Researcher: The surface for the binder to cover is a mostly helical stretch of the DUF1492 domain-containing protein from Facklamia hominis. The binder is a nanobody, numbered sequentially along its chain.

Target: MKVTSNISPFPKQKTLSSTTEDTLIKMLDLSEQINQYIDRVVDLKKEINEAIIALGNEEEKTILEKRYVCFIVWEQIALDMGYSLQNCFKIHKRALSNIEVTS

Starting binder: QVQLAESGGGLVQPGGSLRLSCSASGGTSTILVMGWYRQAPGKQRELVASIDLLLLSTTNYADSVKGRFTISRDNVEKRVYLEMNNLKPEDTAVYYCNAQKLFATYWGQGTQVTVSS

Modeller: All structures and outcomes here are computed predictions, not assay results. The starting nanobody can't be placed on the target with confidence.

Researcher: True or false: Leu54Val + Phe103Leu changes predicted binding very little.

Modeller: False; it deteriorates. The swaps shrink hydrophobic side chains in CDR2 and CDR3, but neither design has a dependable pose, so contacts can't explain the drop.

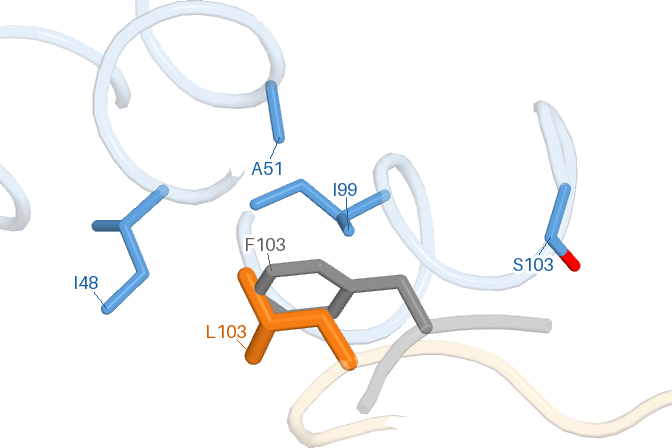
Phe103Leu near target Ile48, Ala51, Ile99 and Ser103, with the old side chain gray, the new one orange and target residues blue. Each close-up shows one of several predicted models, with close polar atoms joined by dashes; only those that persist from model to model count as bonds in the text.

Researcher: With Val33Thr + Leu56Pro + Ala104Gly, is the modelled complex more or less stable?

Modeller: About equally stable. Each CDR carries one swap, and the placement remains uncertain. The starting sequence stays the best design so far.

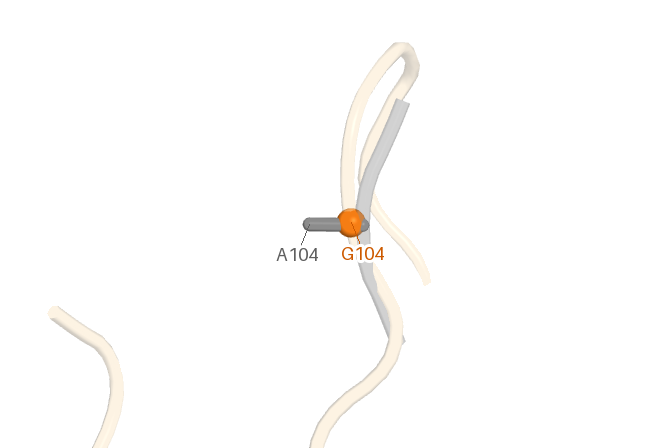
Ala104Gly, with no target residue near enough to draw.

Researcher: Is Leu54Phe + Leu55Phe a stronger or weaker predicted binder?

Modeller: Stronger, and it becomes the best design so far. A clear pose emerges, with Phe54 in CDR2 lying against target Arg40, Val41 and Leu44 and forming a backbone hydrogen bond with Arg40. A broad ring plausibly suits that largely nonpolar patch. Phe55 has no lasting contact, though we can't divide the credit.

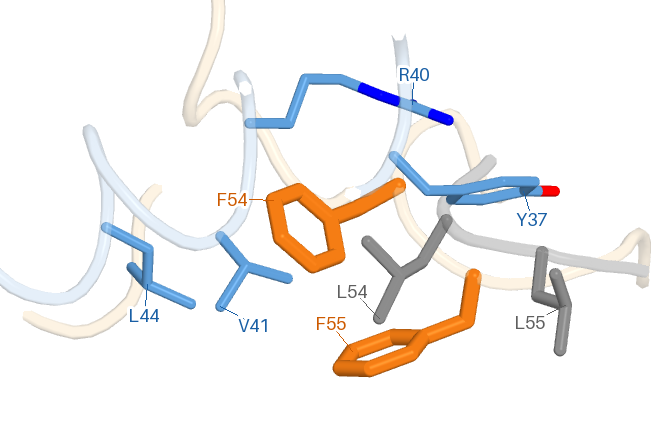
Leu54Phe + Leu55Phe beside target Tyr37, Arg40, Val41 and Leu44.

Researcher: Would you keep Phe54Leu + Leu102Ile or drop it?

Modeller: Either way; expected binding doesn't shift, so the double phenylalanine design stays. Leu54 holds target Arg40 but releases Val41 and Leu44, and binder Leu53 loses its backbone hydrogen bond with Arg40. Phe55 takes over Val41, perhaps compensating. In CDR3, Ile102 meets target Ile48 just as leucine does.

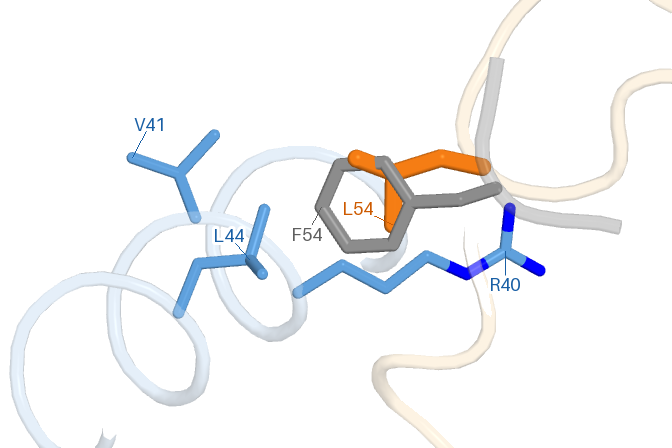
Phe54Leu with target Arg40, Val41 and Leu44.

Researcher: Would Ser29Thr + Phe54Glu + Leu56Ser be preferred over the best design so far?

Modeller: No, the reference is predicted to bind better. The mutant's pose is unreliable. It alters Ser29 in CDR1, which hydrogen-bonds to target Asp43, and replaces the Phe54 ring with a charge; Leu56 has no regular contact to lose. No one swap can be blamed.

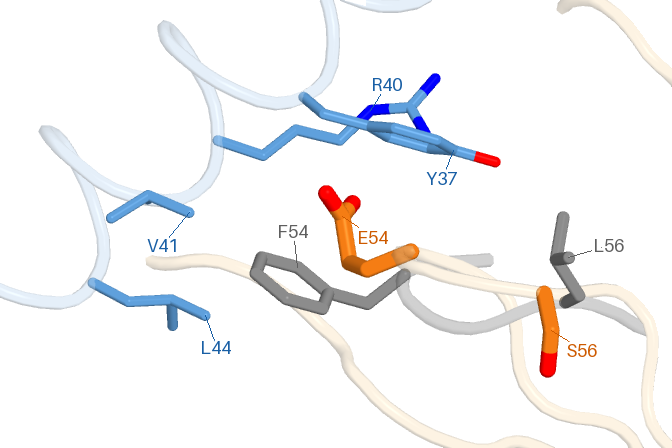
Phe54Glu + Leu56Ser by target Tyr37, Arg40, Val41 and Leu44.

Researcher: Suppose Val33Thr + Phe54Leu + Leu102Ile goes in. What happens to binding?

Modeller: It stays put in the prediction, and nothing is carried forward. Contacts shift as they do with Phe54Leu + Leu102Ile alone. Binder position 33 doesn't engage the target as valine or threonine, which probably explains its tolerance.

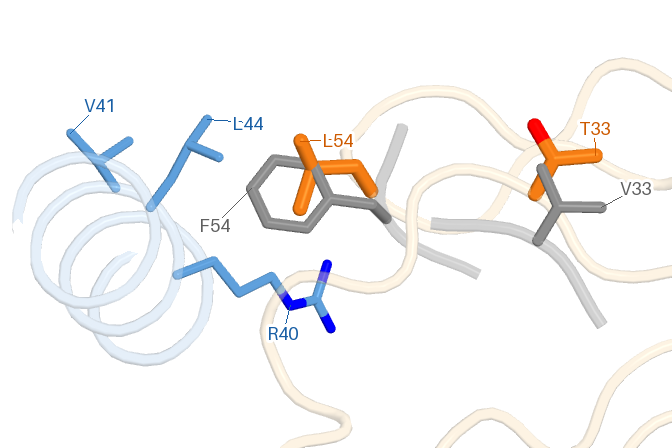
Phe54Leu + Val33Thr with target Arg40, Val41 and Leu44.

Researcher: True or false: Leu53Val + Leu102Arg leaves computed binding nearly unchanged.

Modeller: False; it worsens, and the pose becomes doubtful. Binder Leu102 rests against target Ile48, a hydrophobic partner that may suit arginine poorly. Leu53 has a backbone hydrogen bond with target Arg40, so its swap could contribute too.

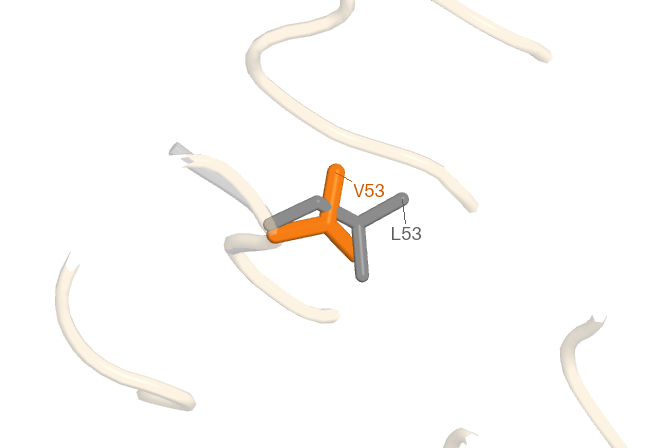
Leu53Val laid onto the earlier pose, with no target residue close enough to show.

Researcher: Would Ser29Ala + Leu53Met + Phe54Arg make the complex more or less stable?

Modeller: Much less stable, by prediction, with no trustworthy placement. Alanine lacks the hydroxyl that Ser29 offers target Asp43, and Arg54 would bring a positive charge beside target Arg40. Repulsion is plausible, but Met53 changes that neighborhood as well.

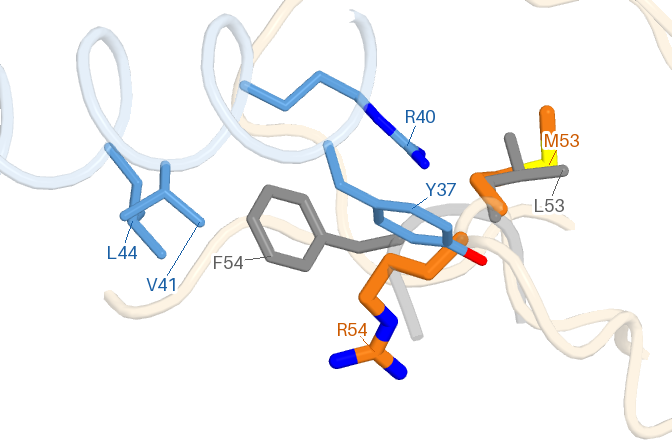
Phe54Arg + Leu53Met laid onto the earlier pose, near target Tyr37, Arg40, Val41 and Leu44.

Researcher: Which describes Thr30Gly + Leu56Met, a stronger binder or a weaker one?

Modeller: A weaker one in the model, without a settled pose. Thr30 in CDR1 nestles against target Asp43, Leu44 and Glu47 and hydrogen-bonds to Glu47. Glycine has neither its methyl nor its hydroxyl. With Leu56 not engaging the target, position 30 is the likelier cause.

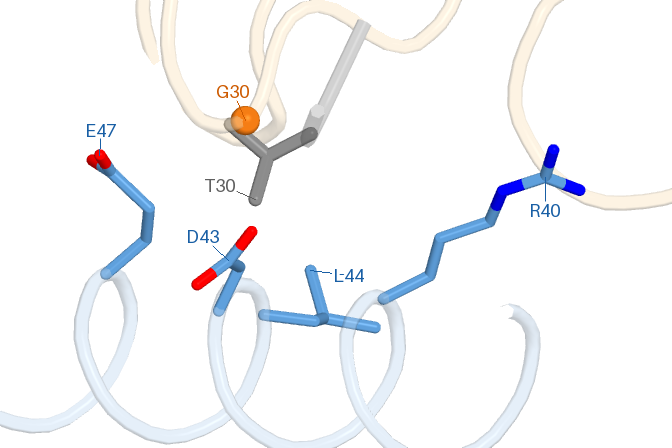
Thr30Gly among target Arg40, Asp43, Leu44 and Glu47.

Researcher: Keep or drop Ser29Asp + Phe54Ile?

Modeller: Drop it; predicted binding suffers and the placement turns uncertain. Asp29 would put a negative charge where serine bonds to target Asp43, also negative. Branched Ile54 may also fit differently from the ring against target Val41 and Leu44.

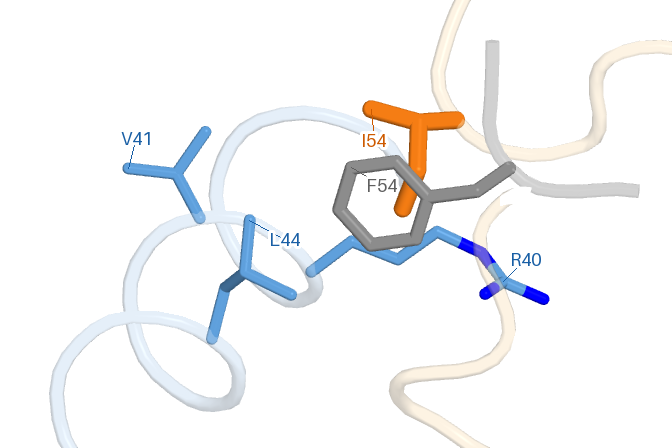
Phe54Ile facing target Arg40, Val41 and Leu44.

Researcher: Is Gly27Gln + Ser29Arg + Phe54Glu preferable for engaging the target?

Modeller: No; neither design is predicted to bind better, so the reference stays. Glu54 gives up the ring's contacts, but Arg29 forms a salt bridge with target Asp43, leans on Asp39 and Arg40, and makes a backbone hydrogen bond with Arg40. Binder Ile31 gains such a bond too, and binder Phe103 reaches target Tyr68. Gln27, like glycine, only grazes target Glu47. The gains seem to offset the loss, so Phe54 isn't indispensable.

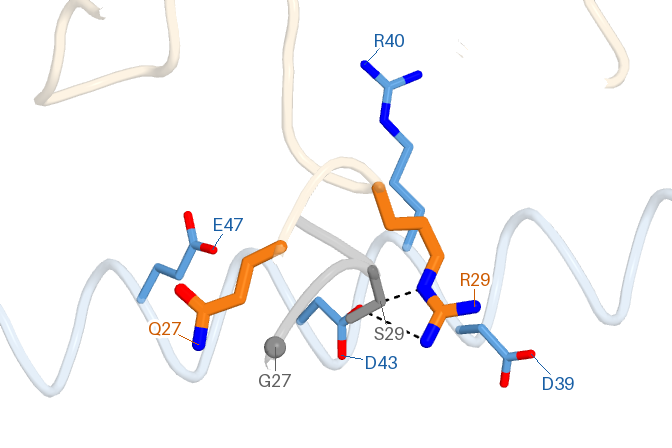
Ser29Arg + Gly27Gln with target Asp39, Arg40, Asp43 and Glu47.

Researcher: What happens to binding with Thr30Phe + Leu53Phe + Leu56Ile?

Modeller: It is expected to decrease, and the pose is no longer clear. Phe30 can't supply threonine's side-chain hydrogen bond to target Glu47, and the new rings may crowd the loops. Glycine also lacks that hydroxyl, though neither swap at 30 comes alone.

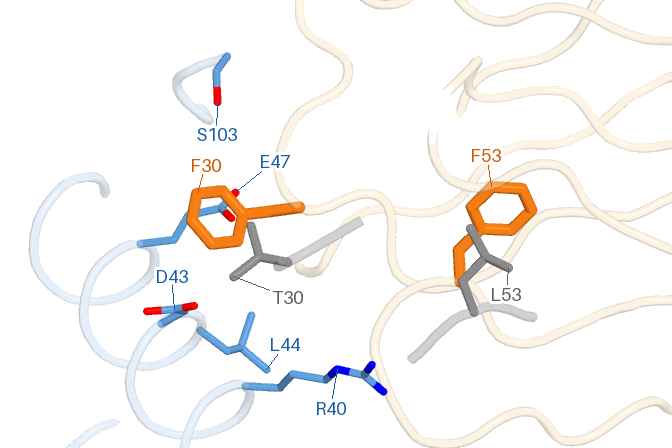
Thr30Phe + Leu53Phe near target Arg40, Asp43, Leu44, Glu47 and Ser103.

Researcher: True or false: Gly27Ile + Phe103Val makes little difference to predicted binding.

Modeller: False; it deteriorates, leaving no reliable pose. Binder Phe103 spans target Ile48, Ala51 and Ile99, a hydrophobic cluster valine is probably too short to fill. Gly27 only brushes target Glu47, although isoleucine could restrict its loop.

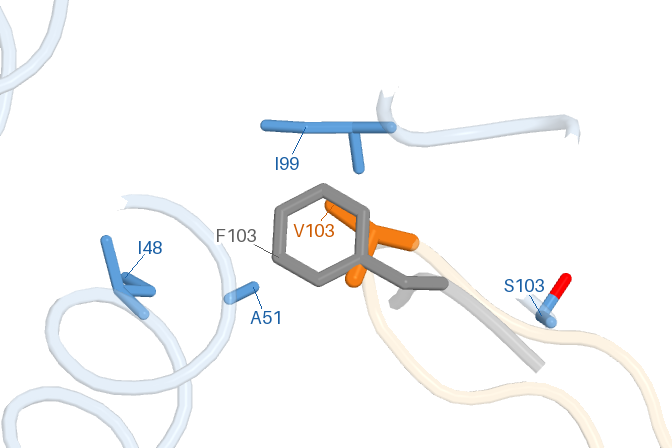
Phe103Val beside target Ile48, Ala51, Ile99 and Ser103.

Researcher: Is the complex more or less stable with Leu53Met + Lys101Gly?

Modeller: Less stable as computed, and the binder's position is in doubt. Lys101 in CDR3 lies along target Glu47 and forms a salt bridge with it. Glycine removes that side chain and may loosen the loop, but Met53, replacing a residue bonded to target Arg40, could equally matter.

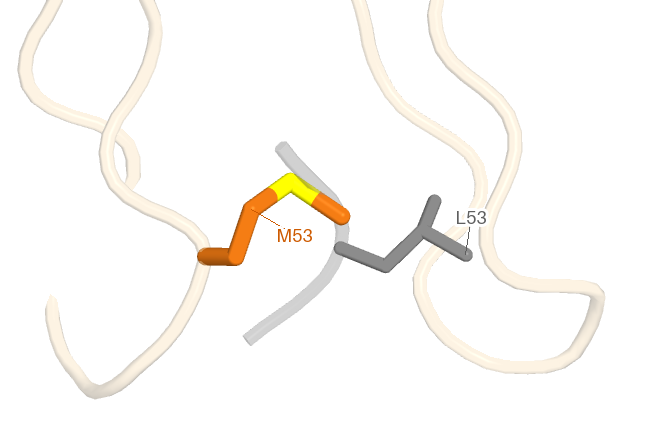
Leu53Met, with no target residue within drawing range.

Researcher: Does Leu53Thr + Leu102Phe + Tyr106Arg give a stronger binder or a weaker one?

Modeller: A stronger predicted binder, now the best design so far. Phe102 keeps target Ile48 and adds Tyr68, while binder Phe103 extends to target Ile52. Thr53 retains the backbone hydrogen bond with target Arg40, and binder Ser29 gains one. Arg106, like the tyrosine, finds no steady partner in this pose. Wider hydrophobic coverage by CDR3 is a reasonable explanation, though no swap is isolated.

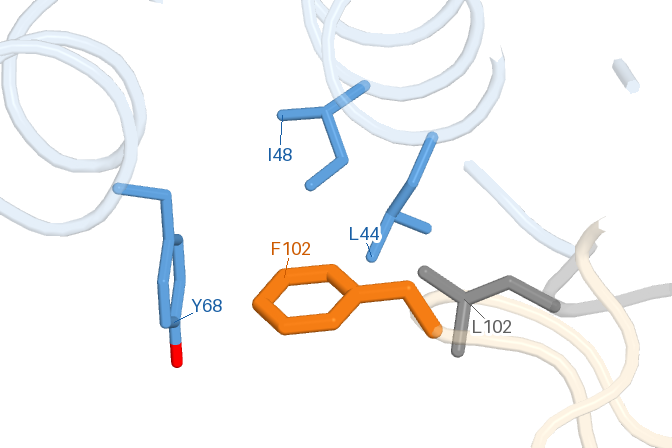
Leu102Phe with target Leu44, Ile48 and Tyr68.

Researcher: Would you keep or drop Ser29Ile + Lys101Tyr + Ala104Phe?

Modeller: Keep it; predicted binding improves greatly, making this the best design so far. Where alanine has no stable contact, Phe104 lies against target Ile99, Glu100 and Ser103. Ile29 abandons serine's bonds to target Arg40 and Asp43 and meets Ser103 instead. Binder Gln1 also reaches that serine, and binder Val2 pairs with it backbone to backbone. Tyr101 forfeits the salt bridge with target Glu47, while binder Thr30 trades packing against Asp43 and Glu47 for a backbone hydrogen bond with Glu47. The new grip on the target's C-terminal end apparently outweighs those losses.

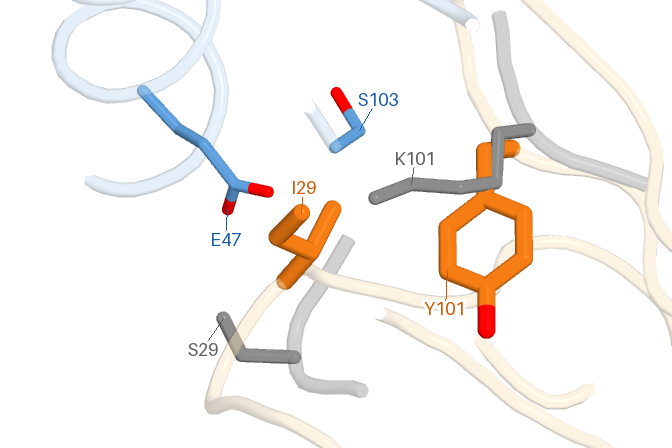
Ser29Ile + Lys101Tyr near target Glu47 and Ser103, with the old binder laid onto the new pose.

Researcher: Would Ile29Ser + Thr53Met + Phe54Leu be preferred over that design?

Modeller: No, the reference is expected to bind better. Ser29 leaves target Ser103 and merely skims Glu47. Leu54 keeps target Arg40 but loses Tyr37, Val41 and Leu44; Met53 loses threonine's faint touch on Arg40; and binder Phe104 slips off target Ile99. Leu54 is tolerated in earlier mutants, so the cost may lie in the combination.

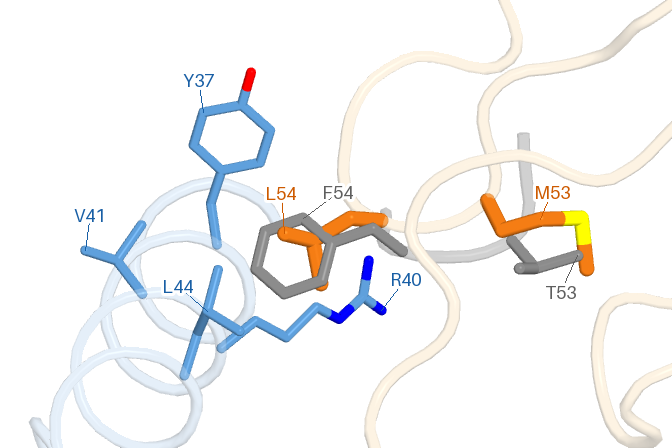
Phe54Leu + Thr53Met by target Tyr37, Arg40, Val41 and Leu44.

Researcher: Suppose Phe55Leu + Leu56Met + Arg106Tyr goes in. What happens to binding?

Modeller: It falls sharply in the prediction. In the best design so far, Arg106 forms a salt bridge with target Glu100 and hydrogen-bonds to the backbone of Glu100 and Ser103; tyrosine hardly reaches Glu100. Binder Gln1, Val2 and Ile29 all lose target Ser103 as well. Leu55 keeps target Tyr37 but not Gln36. New contacts from Met56 to target Tyr37 and Phe104 to target Leu96 don't compensate. Arginine probably secures the target's end, although the CDR2 swaps may share the blame.

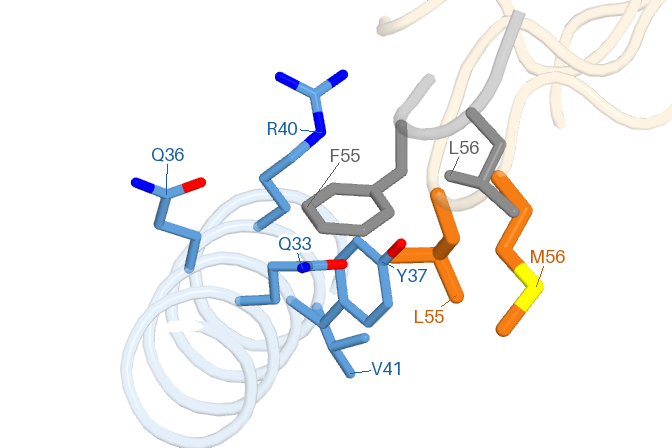
Phe55Leu + Leu56Met with target Gln33, Gln36, Tyr37, Arg40 and Val41.

Researcher: Which design comes out best overall?

Modeller: The one carrying Ser29Ile + Leu53Thr + Leu54Phe + Leu55Phe + Lys101Tyr + Leu102Phe + Ala104Phe + Tyr106Arg. It is predicted to bind far better than the start, with a confidently modelled interface.

Final binder: QVQLAESGGGLVQPGGSLRLSCSASGGTITILVMGWYRQAPGKQRELVASIDTFFLSTTNYADSVKGRFTISRDNVEKRVYLEMNNLKPEDTAVYYCNAQYFFFTRWGQGTQVTVSS

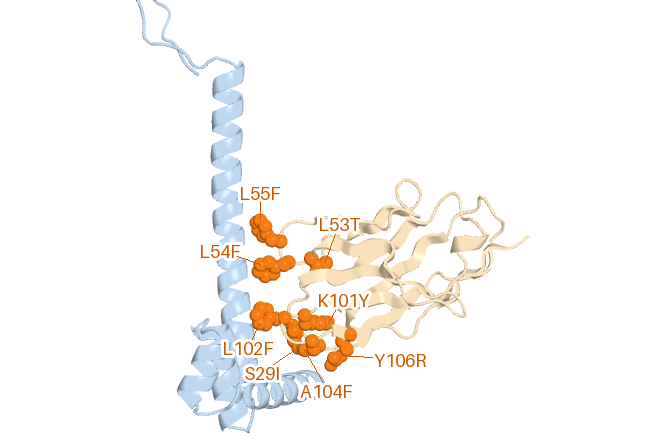
The whole final complex, with the target pale blue, the binder pale orange and side chains that differ from the start as orange spheres.

Researcher: So what does this target want from a binder?

Modeller: The predictions favor aromatic coverage of its helices. In CDR2, Phe54 and Phe55 together cover target Gln36, Tyr37, Arg40, Val41 and Leu44. In CDR3, Phe102 meets target Ile48 and Tyr68; Phe103 spans those two plus Ala51, Ile52, Leu96 and Ile99; and Phe104 covers Ile99, Glu100 and Ser103.

They also favor polar anchors: a small hydroxyl-bearing residue at binder position 30 for target Glu47, and arginine at 106 for target Glu100 and the nearby backbone. Hydrophobic Ile29 and the binder's first two residues complete the hold on target Ser103. The bonds to target Asp43 and the lysine salt bridge with Glu47 appear dispensable.

The predictions discourage shrinking binder Phe103, replacing Thr30 or Arg106, and placing a charge at 102, or at 54 without compensating contacts. Since every mutant combines swaps, these preferences for individual positions remain inferences.